Researcher: A loop cysteine, with other cysteines nearby, marks this site on a SUF system NifU family Fe-S cluster assembly protein from the PVC group.

The target sequence is: MRSPSEDPYTDAVMRHFRNPRHRRPVPPGEALAEENNPLCGDRIRVTLRLADGVVRGLEYDICGCALSTASASMMSCILNGKTPAEVRRLTALFQRLVAGGEISGKERSELGEVVAFQQIRSYPVRRKCALLPWRALEKALATLDRPAGRGSSKEAGG

The starting minibinder is: VKIDRYFARLNRRLRRLPDEERREVEELLEDMYRHLRRVEERLRLRPGGENGEEEEEMFEEFVTETFHEILFFIRRQAARRRRRRRRW

The predicted pose of the binder on its target:
Amino acid sequence: MRSPSEDPYTDAVMRHFRNPRHRRPVPPGEALAEENNPLCGDRIRVTLRLADGVVRGLEYDICGCALSTASASMMSCILNGKTPAEVRRLTALFQRLVAGGEISGKERSELGEVVAFQQIRSYPVRRKCALLPWRALEKALATLDRPAGRGSSKEAGG
Amino acid sequence: VKIDRYFARLNRRLRRLPDEERREVEELLEDMYRHLRRVEERLRLRPGGENGEEEEEMFEEFVTETFHEILFFIRRQAARRRRRRRRW
């Protein structure tokens, strides 16, 4: 069920669609993760590094729609400088927001501009567009937690 | 075919907007048109019909939802124009 007077193209979403932050080409070999939306074929590649326990250099290469592009841009702004635990918590919060769940005033403050995606609750098909960048980031963080195939300078850490 | 019909209708409505509001909608329309066309091509080039009919039905629903979203956005831009005029 959708409100006839409501659409997801808020001012914040449109700003980020027109001028995406932290977007650049990310070749497959550089990407820590790639995600696809099977409904519309959106694709995103993400890269980042962990420095001092927080996300640094979060960048992405997206071939998608205005909503997935804006979501990736906002994600990159809010999640750079966060720990992996904070990323997981804010991702779960965002999932609740776009599903129409309750969000406290403190939680809205933590999401910042991302609350602009609240309108997507009326468009279930669009939830996957909005979530795509966040899922890619979670996958990239999971890749960094796994030591498989990674060259290490010391074995004593084992 | 369906994508072109929807976008022809949206473009006709878009022409009635003032230049500033029209530019905002034009950027969105161009992006969404290219995106939907790319997905449509991907579905037609995909080998095998394993989930092809299901994906095609989901894509048609997605196109229809996109049309309604943008139509509402155009209507909202027109309403912003009227409010700006009343401030004078």

Modeller: The binder meets that site with its second and third helices. However plausible, the structures and binding effects here are all computed, not measured.

Researcher: Take the binder's E55, on helix 3, with no steady target contact. Does E55L favour or disfavour complex formation?

Modeller: Neither, by prediction. Leucine finds no lasting partner either, so the starting design remains the current lead.

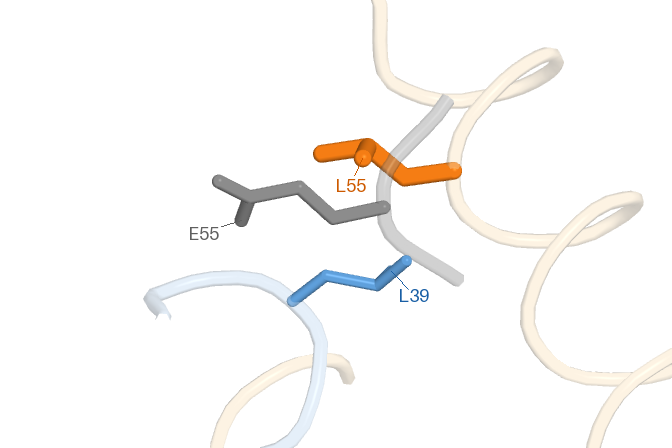
E55L beside target L39, with the old side chain gray, the new one orange and target residues blue. Here and below, any dashes link polar atoms that lie close in one sampled model; the discussion ignores those that don't recur across predictions.

Researcher: L28, on helix 2, rests against target Y9, M14 and F17. How would you describe the impact of L28H?

Modeller: Strongly negative, most likely. The variant has no reliable modelled pose, so its contacts are unknown. A polar ring probably suits that greasy patch poorly. Leucine stays.

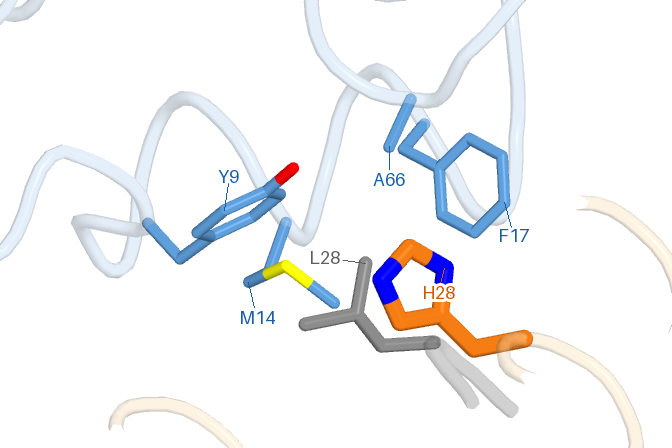
L28H with target Y9, M14, F17 and A66.

Researcher: E24, on helix 2, only grazes target M14 and R18. True or false: E24L changes binding very little.

Modeller: False; predicted binding improves greatly. Leucine packs against both, and binder H35 gains a hydrogen bond to the target's C40 backbone. A nonpolar side chain plausibly covers the methionine and the arginine's carbon stem better than glutamate does. This becomes the current lead.

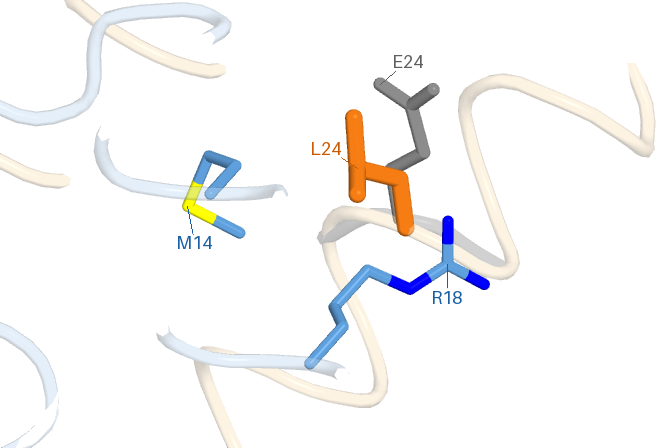
E24L with target M14 and R18.

Researcher: M58, on helix 3, leans on target L39. Would M58L make a stronger or weaker binder?

Modeller: Neither; the prediction is comparable. Leucine keeps that contact, so either hydrophobic side chain seems to serve. Methionine stays.

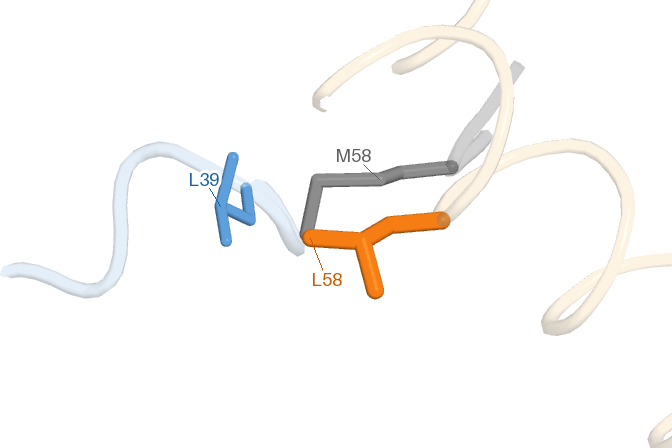
M58L with target L39.

Researcher: E69, on helix 3, packs against target P8, Y9, Y123 and R126, hydrogen-bonding to Y9 and forming a salt bridge with R126. Is the complex favoured or disfavoured by E69Q?

Modeller: Disfavoured in the model, so the swap is dropped. Glutamine keeps only the P8 packing and a hydrogen bond to R126, and contacts shift elsewhere, with binder M58 leaving target L39. It apparently gives up the salt bridge and the tyrosine contacts with little in return.

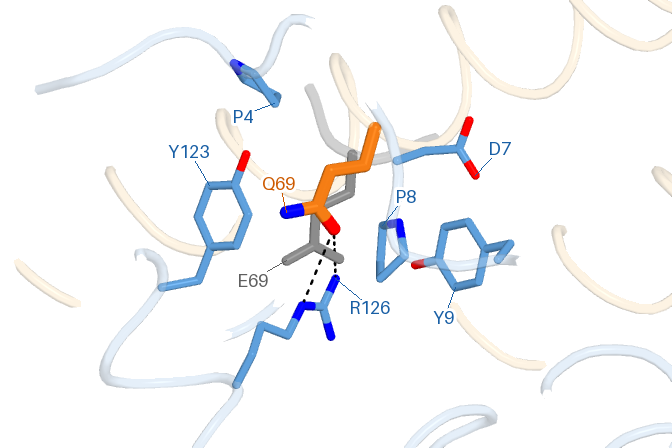
E69Q with target P8, Y9, Y123 and R126 among the residues shown.

Researcher: R38, on helix 2, lies against target C63. What impact would R38F have?

Modeller: A large negative one, the prediction says. Phenylalanine loses C63 and merely brushes target G41. A rigid ring may be unable to follow this surface as the flexible arginine does. Arginine stays.

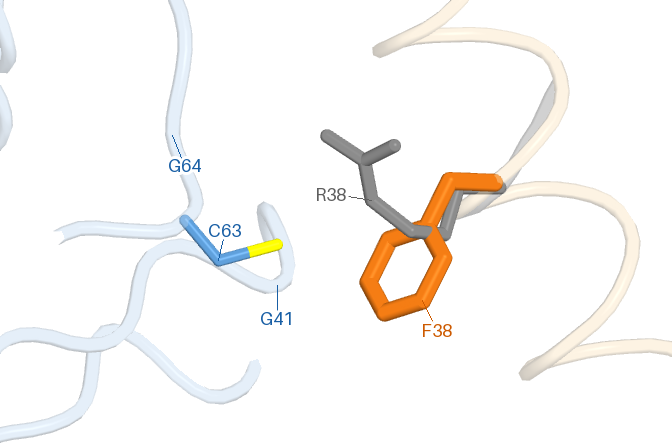
R38F with target G41, C63 and G64.

Researcher: M32, on helix 2, contacts target C65. True or false: M32S makes little difference to binding.

Modeller: False; binding is predicted to improve, and this is now the current lead. Serine has no steady target contact, so the contacts don't explain the gain. Perhaps a smaller side chain relieves crowding near C65.

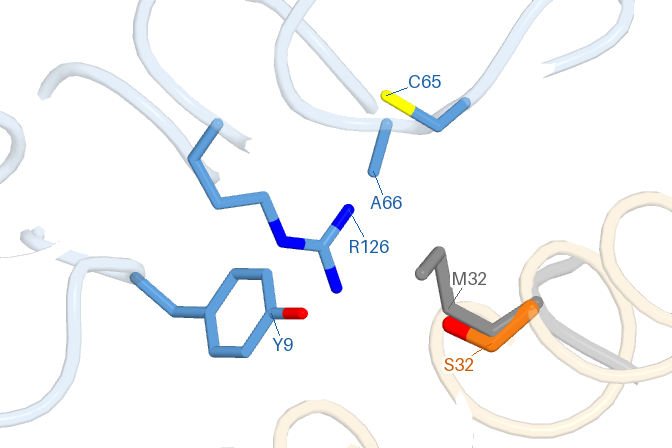
M32S with target Y9, C65, A66 and R126.

Researcher: Back to L28 and its patch of target Y9, M14 and F17. Stronger or weaker with L28Y?

Modeller: Much weaker, as modelled, with no trustworthy pose. Together with the histidine result, that suggests this spot suits a compact aliphatic side chain and resists rings bearing polar groups. Leucine stays.

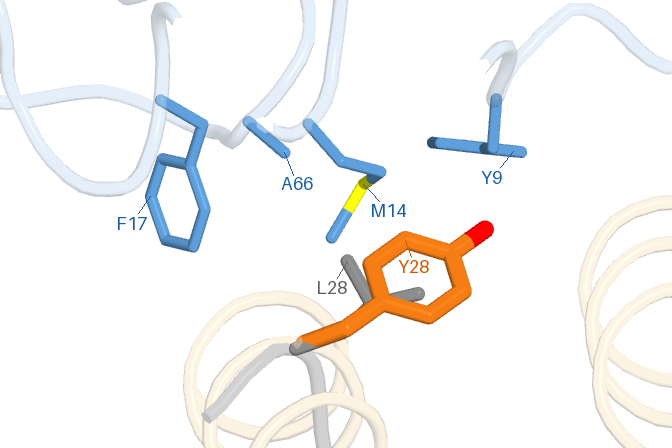
L28Y with target Y9, M14, F17 and A66.

Researcher: H35, on helix 2, packs against target C40, G64 and C65, and hydrogen-bonds to D42 and the C40 backbone. Does H35S favour or disfavour the complex?

Modeller: Neither; predicted formation is about the same. Serine only skims those four residues, so histidine's contacts seem to be worth less than they look. The current lead keeps histidine.

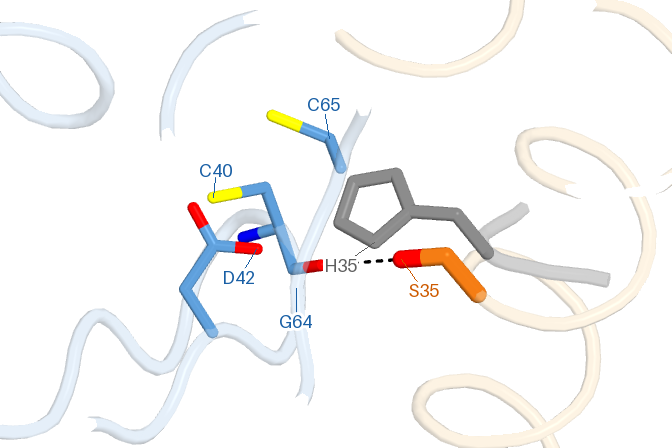
H35S with target C40, D42, G64 and C65.

Researcher: E69 still touches target P8, Y9 and Y123, with its Y9 hydrogen bond and R126 salt bridge. How would you describe the impact of E69M?

Modeller: Positive, most likely, and the swap is carried forward. Methionine packs against target P8, Y9, L67, Y123 and R126. Nearby, binder E65 gains a hydrogen bond to the target's V125 backbone, though some contacts go, including binder L28 on target M14. I infer that filling this largely nonpolar pocket more than repays the lost salt bridge, which polar glutamine could not do.

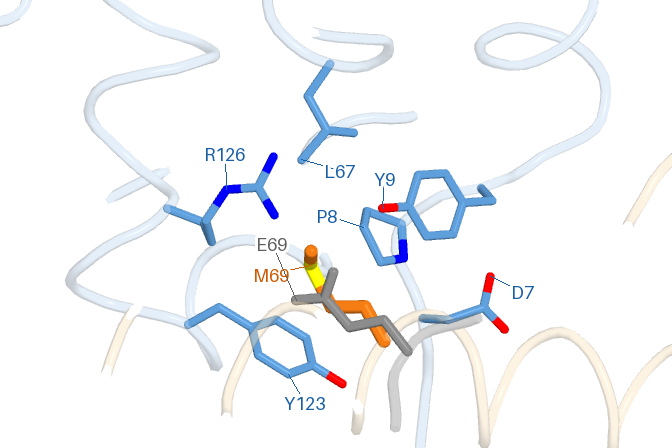
E69M with target D7, P8, Y9, L67, Y123 and R126.

Researcher: L45, on helix 2, has no lasting contact with the target. True or false: L45A hardly changes binding.

Modeller: True, according to the model. Alanine makes no steady contact either, as expected for a position outside the interface. The current lead stands.

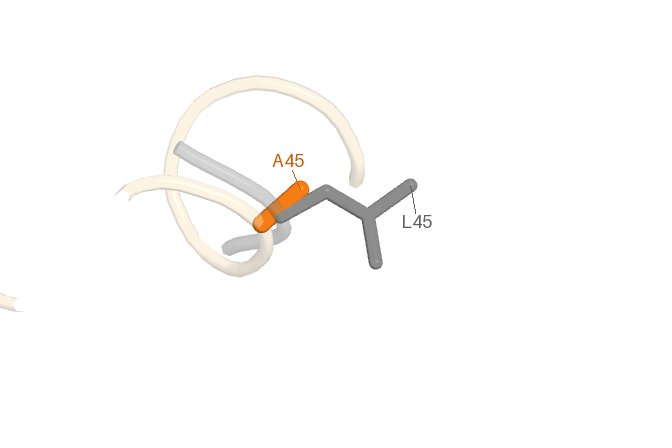
L45A, with no target residue near enough to draw.

Researcher: F72, on helix 3, sits against target P4 and E6. Would you call the F72A variant stronger or weaker?

Modeller: Neither; computed binding is comparable. Alanine just grazes target S5, E6, D7 and Y123. The ring's contact with this loop near the target's N-terminus may be too peripheral to matter much. The swap is not kept.

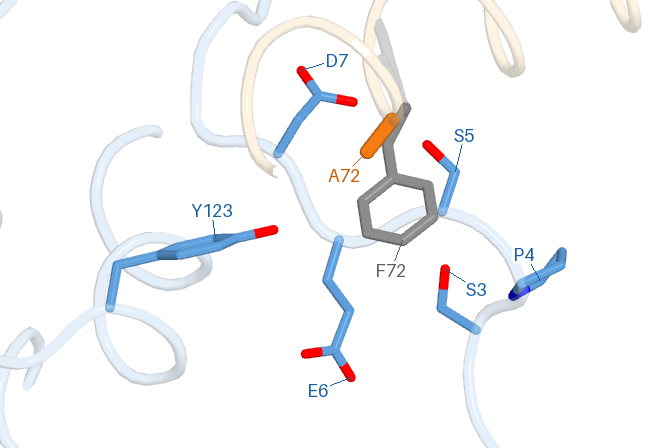
F72A with target P4, S5, E6, D7 and Y123 among the residues shown.

Researcher: E27, on helix 2, packs against target R18 and forms a salt bridge with it. Is complex formation favoured or disfavoured by E27Y?

Modeller: It is predicted to be essentially unaffected. Tyrosine lies against target F17 and R18, while binder D31 loses its packing on target A66. The new aromatic contact may roughly offset those losses of charge pairing and packing. Glutamate stays.

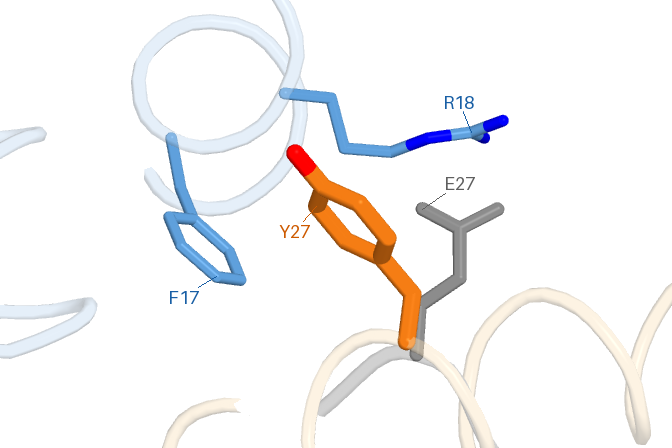
E27Y with target F17 and R18.

Researcher: H68, on helix 3, scarcely reaches target Y123. What is the impact of H68T?

Modeller: Negligible, most likely. Threonine does pack against Y123, but that added contact appears too minor to count. The current lead is unchanged.

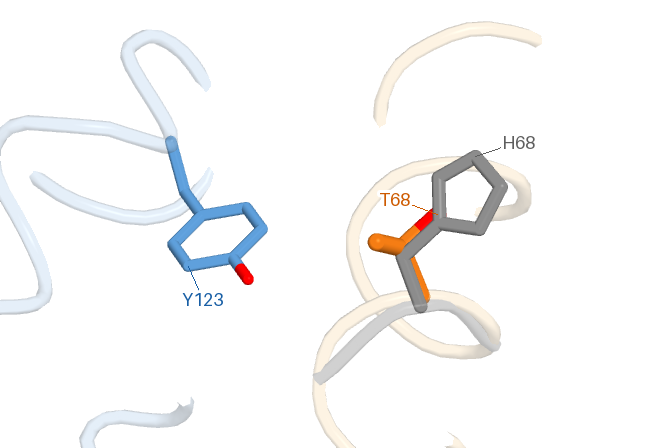
H68T with target Y123.

Researcher: L43, on helix 2, makes no steady target contact. True or false: L43V leaves binding much as it is.

Modeller: True, in the prediction. Valine only brushes target L39, probably too lightly to contribute, and it is not adopted.

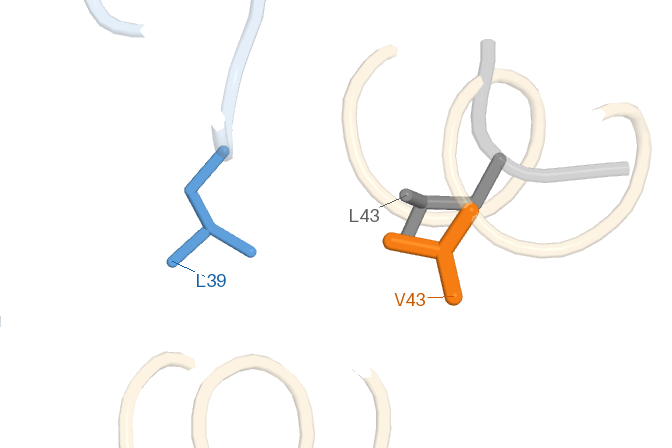
L43V with target L39.

Researcher: Which design comes out best overall?

Modeller: The one carrying E24L, M32S and E69M. It is predicted to bind far better than the start, with a confidently modelled interface.

Its sequence is: VKIDRYFARLNRRLRRLPDEERRLVEELLEDSYRHLRRVEERLRLRPGGENGEEEEEMFEEFVTETFHMILFFIRRQAARRRRRRRRW

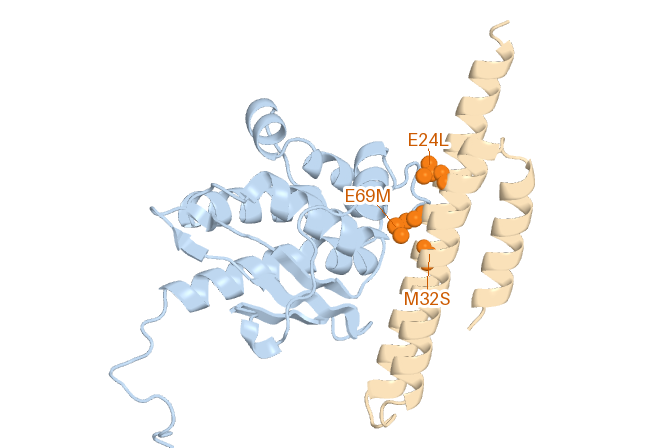
The final complex, with the target pale blue, the binder pale orange and side chains that differ from the start as orange spheres.

Researcher: So what does this target want from a binder?

Modeller: The predictions favour well-fitted nonpolar side chains at three binder positions: leucine at 24 over target M14 and R18, leucine at 28 against Y9, and methionine at 69 among P8, Y9, L67, Y123 and R126. Near the target's cysteines, they prefer a small serine at 32 and a flexible arginine at 38.

Other modelled contacts are untested by swaps. Binder F62 covers target C40, V125, R126 and C129, and binder F73 meets target D7, Y9 and M14. Binder R76 and R80 pair with target D7 and D11, while binder D31, E65 and T66 supply hydrogen bonds.

Binder positions 27, 35, 43, 45, 55, 58, 68 and 72 tolerate the swaps tried, so gaining or losing a contact need not change predicted binding. The choices to avoid, on these predictions, are histidine or tyrosine at 28, phenylalanine at 38 and glutamine at 69.